Q: What is the target, and where is its site?

A: It is an AraC effector-binding domain-containing protein from Actinomycetes, possibly a single domain of it. The site combines an aromatic patch among strands and loops with one face of a helix. All structures and binding effects here are computed; no binder has been made or tested.

Q: The target sequence is MPITEFLQKPLPALRLAARTVTVRDWSEVGEAVGAAFDHIAGIIGDTPGTLHAPVASYSWTADGLRIVVGYVYEGEACGGVEIAELPEESHALCTAHYGPVSGIAESWQALHAELEARGLRPGGPSRELYLRAESEDQHDWVTELQQPVIPAD

The starting 65-residue minibinder is MKKYTDKELSELLFEAMPKLGDREENPENLKEAERILKEVEESAPEEELKKFGQGYSYLRSYFSR

This is the structural model for those sequences.
Amino acid sequence: MPITEFLQKPLPALRLAARTVTVRDWSEVGEAVGAAFDHIAGIIGDTPGTLHAPVASYSWTADGLRIVVGYVYEGEACGGVEIAELPEESHALCTAHYGPVSGIAESWQALHAELEARGLRPGGPSRELYLRAESEDQHDWVTELQQPVIPAD
Amino acid sequence: MKKYTDKELSELLFEAMPKLGDREENPENLKEAERILKEVEESAPEEELKKFGQGYSYLRSYFSR
């Protein structure tokens, strides 16, 4: 039986070819993220080697849930694709989600429960790294969930 | 126990999370975010709140102890 494993580690700064979207309803997240990746891929995807390390970063603003969606990227901004930089984080708690992203909410619940058990609180924008995302039915997908943390006080 | 539809629960969570983020400049927002979390938890068991993903679990884990 696989055991859910949680790893505390720093997160690197990332430079992304990105699109930022804001949603006001949880049901909108999957479609908004997917559309953003498709948009970026449509603009930069014909350049060999450019579509790697897909990432989504989530933060809260007064306007709603802000999502920075992108691929790690060394090139210049172009046509509707911006350059976004995610800052490094000194401490994050991370776990892997296996399979379809339709089940990802349960993995986030488990990650946040584990940080509670370790005496931690969430303290910054979370990230989803789509480490493997090849099949259309998503049976082989692997997504790393990353929550920056601070000590509970 | 108060009951809300899934849409109403989502709206409550979307109200609470920005208030948590604004807590240093408006300390009453921290109290309001916690109040909303309690209202959500009174409306549905945790098993049913999982569908809201990070919107619920981030908020709960912030206030847990």
């Amino acid at each position: 039986m696989p055991i859910t494993e949680f790893l505390q580690k720093p997160l690197p700064a990332l430079r992304l070819a990105a699109r930022t979207v804001t949603v006001r309803d949880w049901s909108e997240v999957g479609e908004a993220v997917g559309a953003a990746f498709d948009h970026i891929a449509g603009i930069i995807g014909d350049t060999p080697g450019t579509l790697h390390a897909p990432v989504a970063s989530y933060s809260w603003t007064a306007d709603g849930l802000r999502i920075v969606v992108g691929y790690v990227y060394e090139g210049e901004a172009c046509g509707g694709v911006e350059i976004a930089e995610l800052p490094e984080e000194s401490h994050a708690l991370c776990t892997a989600h296996y399979g379809p992203v339709s089940g990802i909410a349960e993995s986030w619940q488990a990650l946040h429960a584990e940080l509670e058990a370790r005496g931690l609180r969430p303290g910054g924008p979370s990230r989803e790294l789509y480490l493997r995302a090849e099949s259309e039915d998503q049976h082989d997908w692997v997504t790393e969930l990353q929550q920056p943390v601070i000590p509970a006080d | 126990m108060k009951k809300y539809t899934d849409k109403e629960l989502s709206e409550l969570l979307f109200e609470a999370m920005p208030k948590l983020g604004d807590r240093e400049e408006n300390p009453e927002n921290l109290k309001e975010a916690e109040r909303i979390l309690k209202e959500v938890e009174e409306s549905a068991p945790e098993e049913e709140l999982k569908k809201f993903g990070q919107g619920y679990s981030y908020l709960r884990s912030y206030f847990s102890r």

Each round alters the template, the best design so far. How does p.Glu46Asp change the interaction?

A: Predicted binding is about the same, so the template stays. Binder Glu46, in helix 3, only grazes target Gln109, and the shorter aspartate makes no lasting contact.

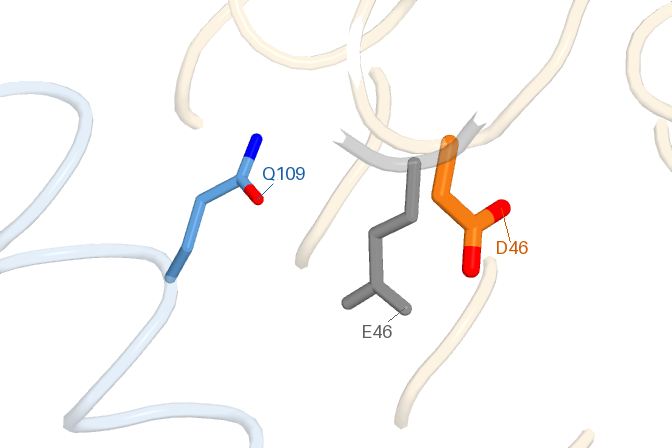
The p.Glu46Asp replacement near Gln109, with the old side chain gray, the new one orange and target residues blue. Here and below, any dashes link polar atoms that lie close in one sampled model; the text goes by what most predictions agree on, which may be fewer bonds.

Q: Does p.Phe52Tyr weaken or strengthen the association?

A: It is predicted to weaken it and is dropped. The binder's loop residue Phe52 rests against target Trp26. With the added hydroxyl, the binder cannot be placed reliably, leaving the cause unclear.

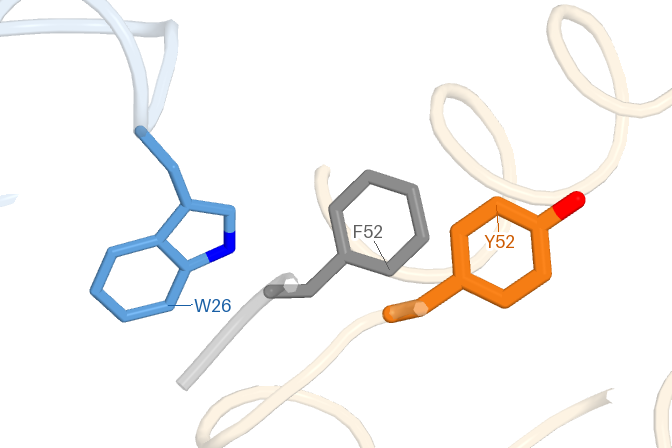
The p.Phe52Tyr replacement beside target Trp26.

Q: True or false: with p.Gly53Glu, the binder no longer binds as well as the template.

A: True; predicted binding is far weaker, so glycine stays. This loop residue just brushes target Ala105. No dependable bound structure emerges with glutamate, and that faint contact does not explain the loss.

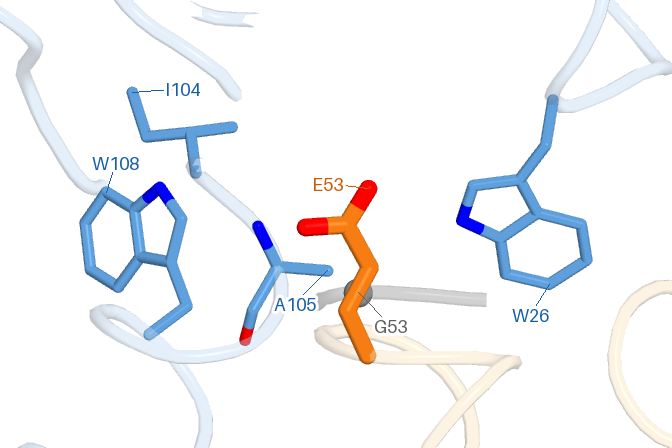
The p.Gly53Glu replacement near target Trp26, Ala105 and Trp108.

Q: Is p.Leu13Ser tighter, looser or the same?

A: Looser, by prediction, and discarded. Binder Leu13 has no stable target contact, and the variant's placement is uncertain. Serine, small and less suited to helices, may support helix 1 poorly.

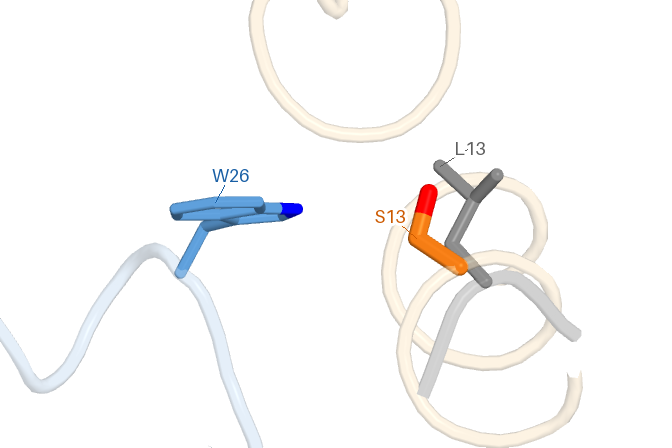
The p.Leu13Ser replacement near target Trp26.

Q: True or false: p.Phe14Ile + p.Tyr58Phe + p.Ser61Ile binds less tightly than the template.

A: True, much less tightly in the model, so it is set aside. Binder Phe14 lies against target Arg24, Asp25, Trp26, Trp60 and Leu65. In helix 4, binder Tyr58 hydrogen-bonds to the target's Gly124 backbone, and Ser61 touches target His112 and Glu116. The replacements remove a ring and both hydroxyls, but the variant has no trustworthy pose, and none can be blamed individually.

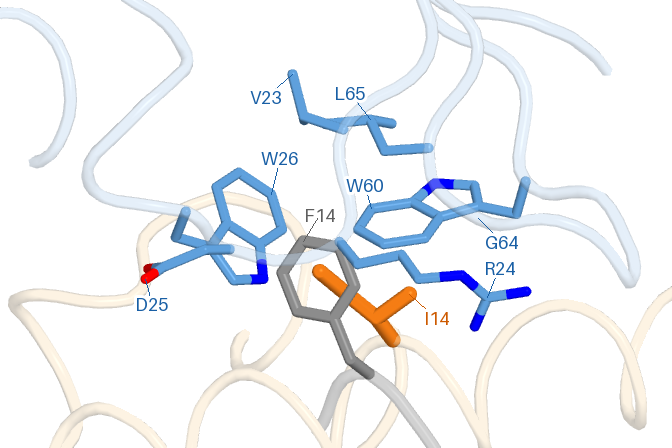
The p.Phe14Ile replacement among target Arg24, Asp25, Trp26, Trp60 and Leu65.

Q: How does p.Gln54Pro alter the interaction?

A: It diminishes the predicted interaction, and the template stands. Binder Gln54, in helix 4, meets target Trp26 and Trp108 and hydrogen-bonds to Ser126. The variant's position is unresolved, but proline lacks a backbone NH and may distort the helix.

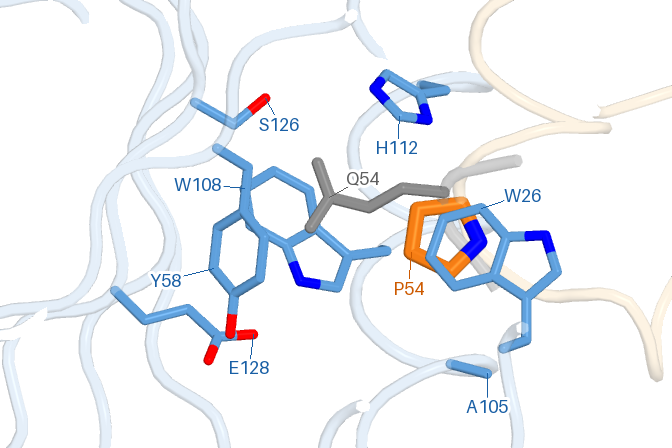
The p.Gln54Pro replacement near target Trp26, Trp108 and Ser126.

Q: Does p.Pro18Lys + p.Lys31Glu + p.Lys50Leu weaken or strengthen the association?

A: It greatly strengthens predicted binding and becomes the template. Binder Pro18 touches target Trp60, Thr61 and Ala62; lysine keeps Trp60 and reaches Gly64. Binder Asp22 now settles against Ala62, while Tyr58 loses its bond to Gly124. Leu50, like the lysine before it, contacts target Gln109, and position 31 stays off the interface. Removing proline may regularize helix 1, and leucine offers uncharged packing, but the credit is shared.

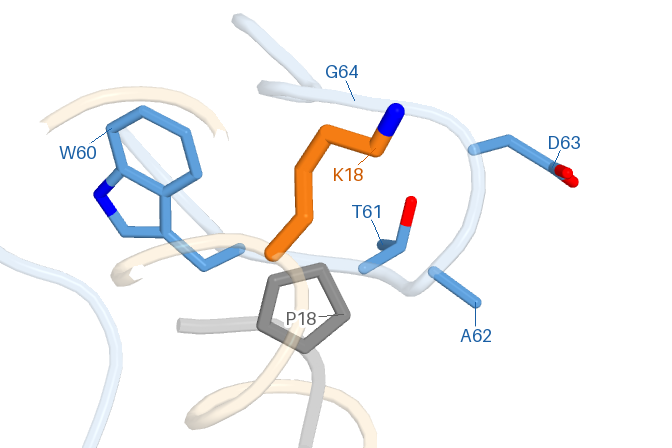
The p.Pro18Lys replacement beside target Trp60, Thr61, Ala62 and Gly64.

Q: True or false: with p.Arg60His, the binder no longer binds as well as the template.

A: False; it is predicted to bind better and is carried forward. Binder position 60, in helix 4, trades a salt bridge with target Glu116 for a hydrogen bond. Binder Gln54 loses its bond to target Ser126, and Ser61 leaves Glu116. Compact histidine may cost less to hold in place than flexible arginine, though the contacts show no obvious gain.

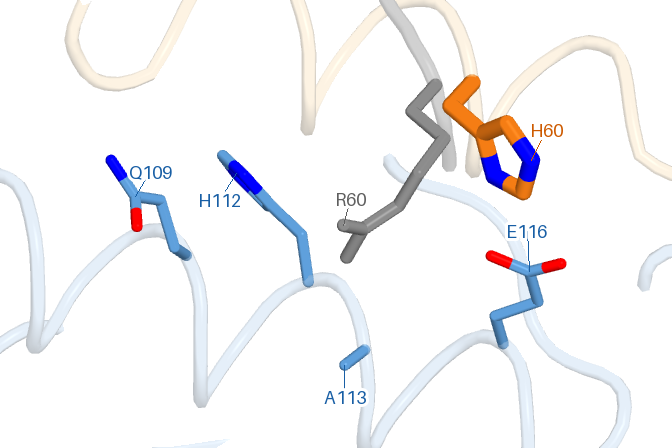
The p.Arg60His replacement near target His112 and Glu116.

Q: What is the verdict on p.Ser57Ala?

A: Much looser in the prediction, so serine stays. Both residues fit against target Gln109 and His112, but alanine cannot make serine's hydrogen bond to His112. Backbone bonds from binder Leu50 to Gln109 and Tyr58 to His112 also vanish. Binder Ser61 picks up a bond to His112, and Gln54 one to Ser126, without compensating. The hydroxyl probably helps position helix 4.

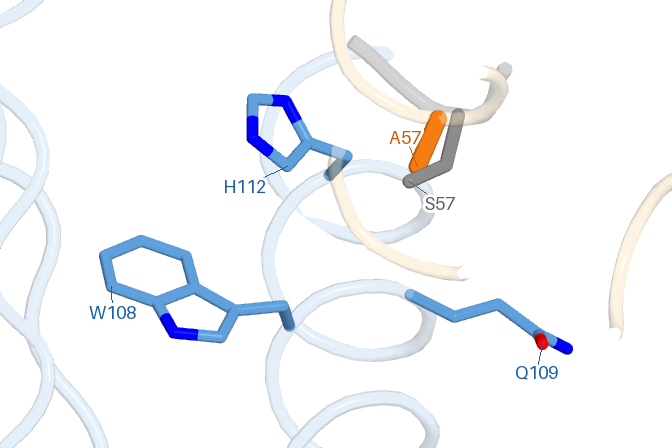
The p.Ser57Ala replacement beside target Trp108, Gln109 and His112.

Q: True or false: p.Leu13Phe + p.Phe52Trp + p.Arg65Lys binds less tightly than the template.

A: True; modelled binding falls sharply, and it is dropped. Binder Leu13 and Phe52 skim target Trp26, yet neither larger replacement holds a contact, nor does either residue at position 65. Binder Met17 loses Trp26 as Gln54 gains it. The extra bulk may shift helix 1, though no replacement is isolated.

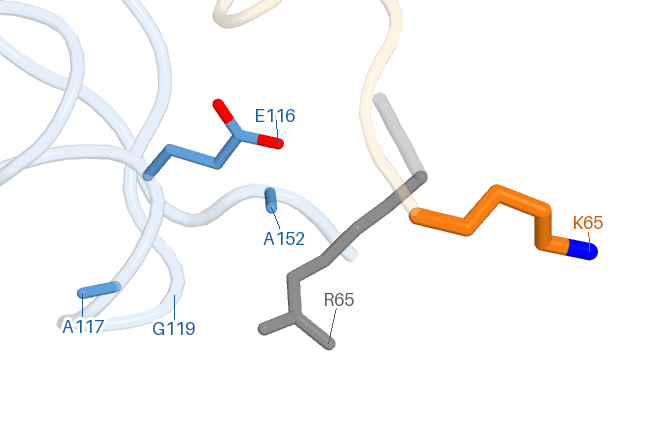
The p.Arg65Lys replacement near target Glu116, Ala117 and Gly119.

Q: How does p.Phe52Tyr + p.Gln54Phe + p.His60Arg alter the interaction?

A: The predicted interaction is essentially unaltered, so the template remains. Binder Phe54 extends glutamine's contact with target Trp108 to Trp26 and His112. Arg60 restores the Glu116 salt bridge, and position 52 still only grazes Trp26. Aromatic packing might offset the loss of histidine, but more contacts bring no net advantage.

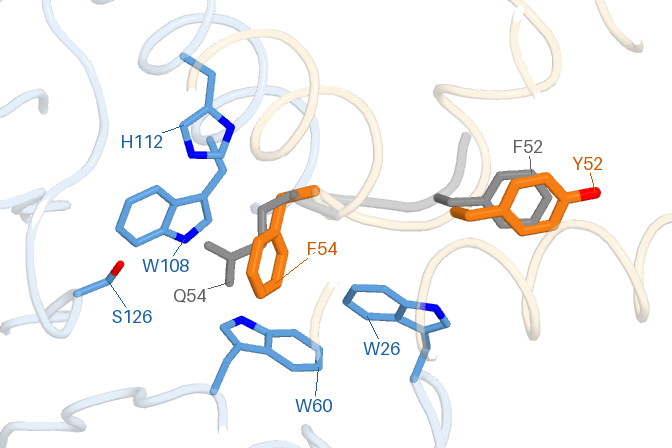
The p.Gln54Phe and p.Phe52Tyr replacements near target Trp26, Trp108 and His112.

Q: Does p.Gly53Glu weaken or strengthen the present template's association?

A: Neither, by prediction, and it is not adopted. Glycine brushes target Ala105 and Gln109; glutamate brushes Trp26 and Ala105. The earlier penalty evidently depends on the surrounding sequence, perhaps because this interface is more tolerant.

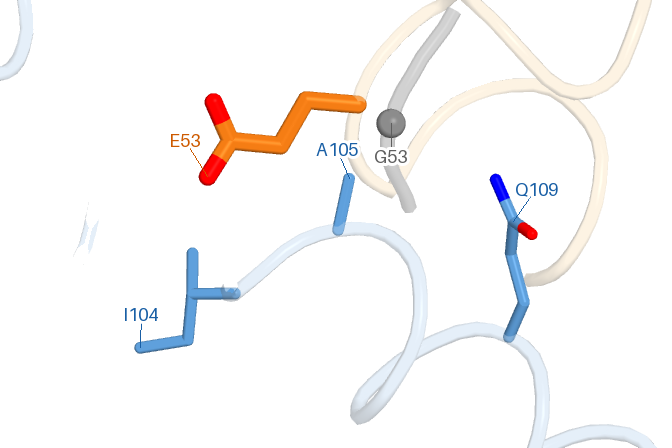
The p.Gly53Glu replacement near target Ile104, Ala105 and Gln109.

Q: True or false: with p.Phe52Tyr alone, the binder no longer binds as well as this template.

A: False; it is expected to bind about as well, and phenylalanine stays. Binder Phe52 now only just reaches target Trp26, and tyrosine makes no persistent contact. The position seems more peripheral than at the start, which could explain the different outcome.

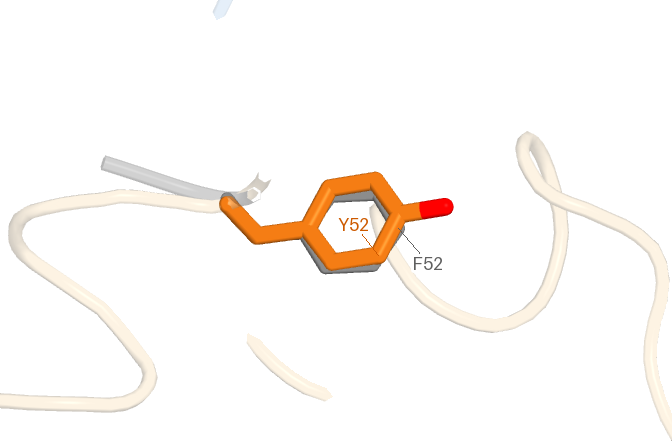
The p.Phe52Tyr replacement, with no target residue close enough to draw.

Q: Is p.Phe14His + p.Leu50Ile + p.Tyr58Phe tighter, looser or the same?

A: Far looser, as computed, and not kept. Binder His14 retains target Arg24 and Gly64 but loses Asp25, Trp26 and Trp60, suggesting that a polar ring suits this patch poorly. Ile50 adds target Ala105 and Glu106 but lacks leucine's backbone bond to Gln109. Phe58 leaves His112, touching Trp60, Pro122 and Gln147. Any of these could contribute.

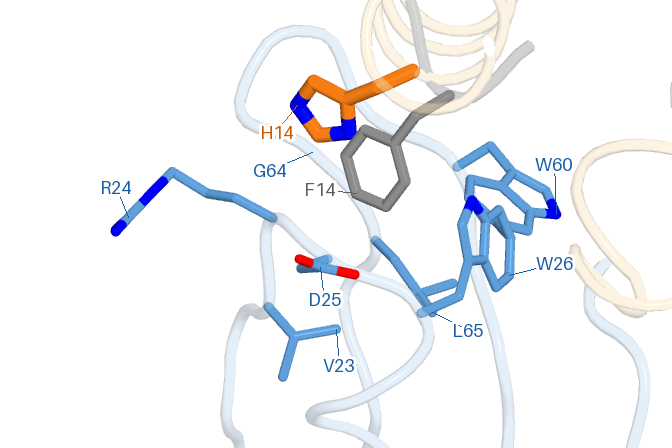
The p.Phe14His replacement among target Arg24, Asp25, Trp26, Trp60 and Gly64.

Q: True or false: p.Asp22Glu binds less tightly than the template.

A: True, far less tightly by prediction, so aspartate stays. Binder Asp22 sits against target Ala62, which glutamate hardly reaches. Binder Ser10 and Met17 lose their contacts with Trp26, and Lys18 leaves Gly64, although Gln54 and Tyr58 regain hydrogen bonds. The charge is unchanged, so the extra length probably unseats helix 1.

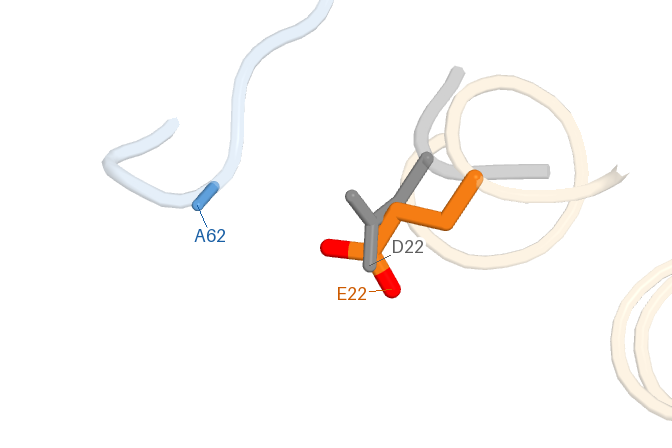
The p.Asp22Glu replacement beside target Ala62.

Q: How does p.Lys18Pro + p.Leu50Lys + p.His60Arg alter the interaction?

A: It greatly diminishes the predicted interaction and is discarded. Binder Pro18 keeps target Trp60 but swaps Gly64 for Ala62, Lys50 lacks the backbone bond to Gln109, and Arg60 scarcely meets Glu116. Binder Ser10, Met17 and Asp22 lose contacts too. Only Glu31 now differs from the start, so it seems unable to sustain the gain alone.

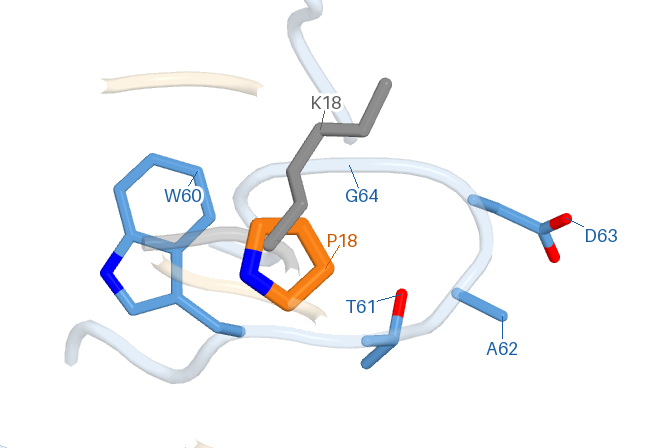
The p.Lys18Pro replacement beside target Trp60, Ala62 and Gly64.

Q: Which design is best overall?

A: The one carrying p.Pro18Lys + p.Lys31Glu + p.Lys50Leu + p.Arg60His, with a confidently modelled interface and far better predicted binding than the start.

Its sequence is MKKYTDKELSELLFEAMKKLGDREENPENLEEAERILKEVEESAPEEELLKFGQGYSYLHSYFSR

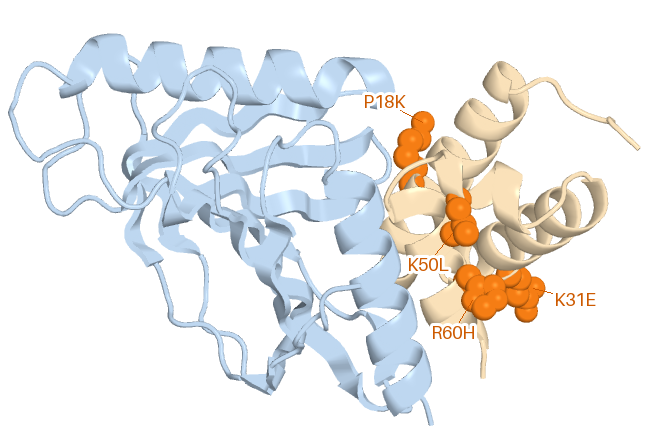
The final complex, with the target pale blue, the binder pale orange and side chains that differ from the start as orange spheres.

Q: What does this target want from a binder?

A: The predictions favor two helices seated together. In binder helix 1, hydrophobic Phe14 and Met17 cover target Trp26 and Trp60, Lys18 lies along Trp60, and short Asp22 meets Ala62. From helix 3, Leu50 contacts target Gln109. Helix 4 is best served by Ser57's hydroxyl for target His112, histidine at 60 for Glu116, and aromatic Tyr58 and Tyr62 against Pro122. The support for Phe14, Lys18, Leu50 and Tyr58 comes only from combined replacements.

The predictions disfavor alanine at binder position 57 and glutamate at 22, and, on the starting design, proline at 54 and serine at 13. The changes tried at 46, 52 and 53 offer no gain. Extra contacts do not ensure tighter predicted binding: several poorer variants gain hydrogen bonds while helix 1 loses contacts with target Trp26.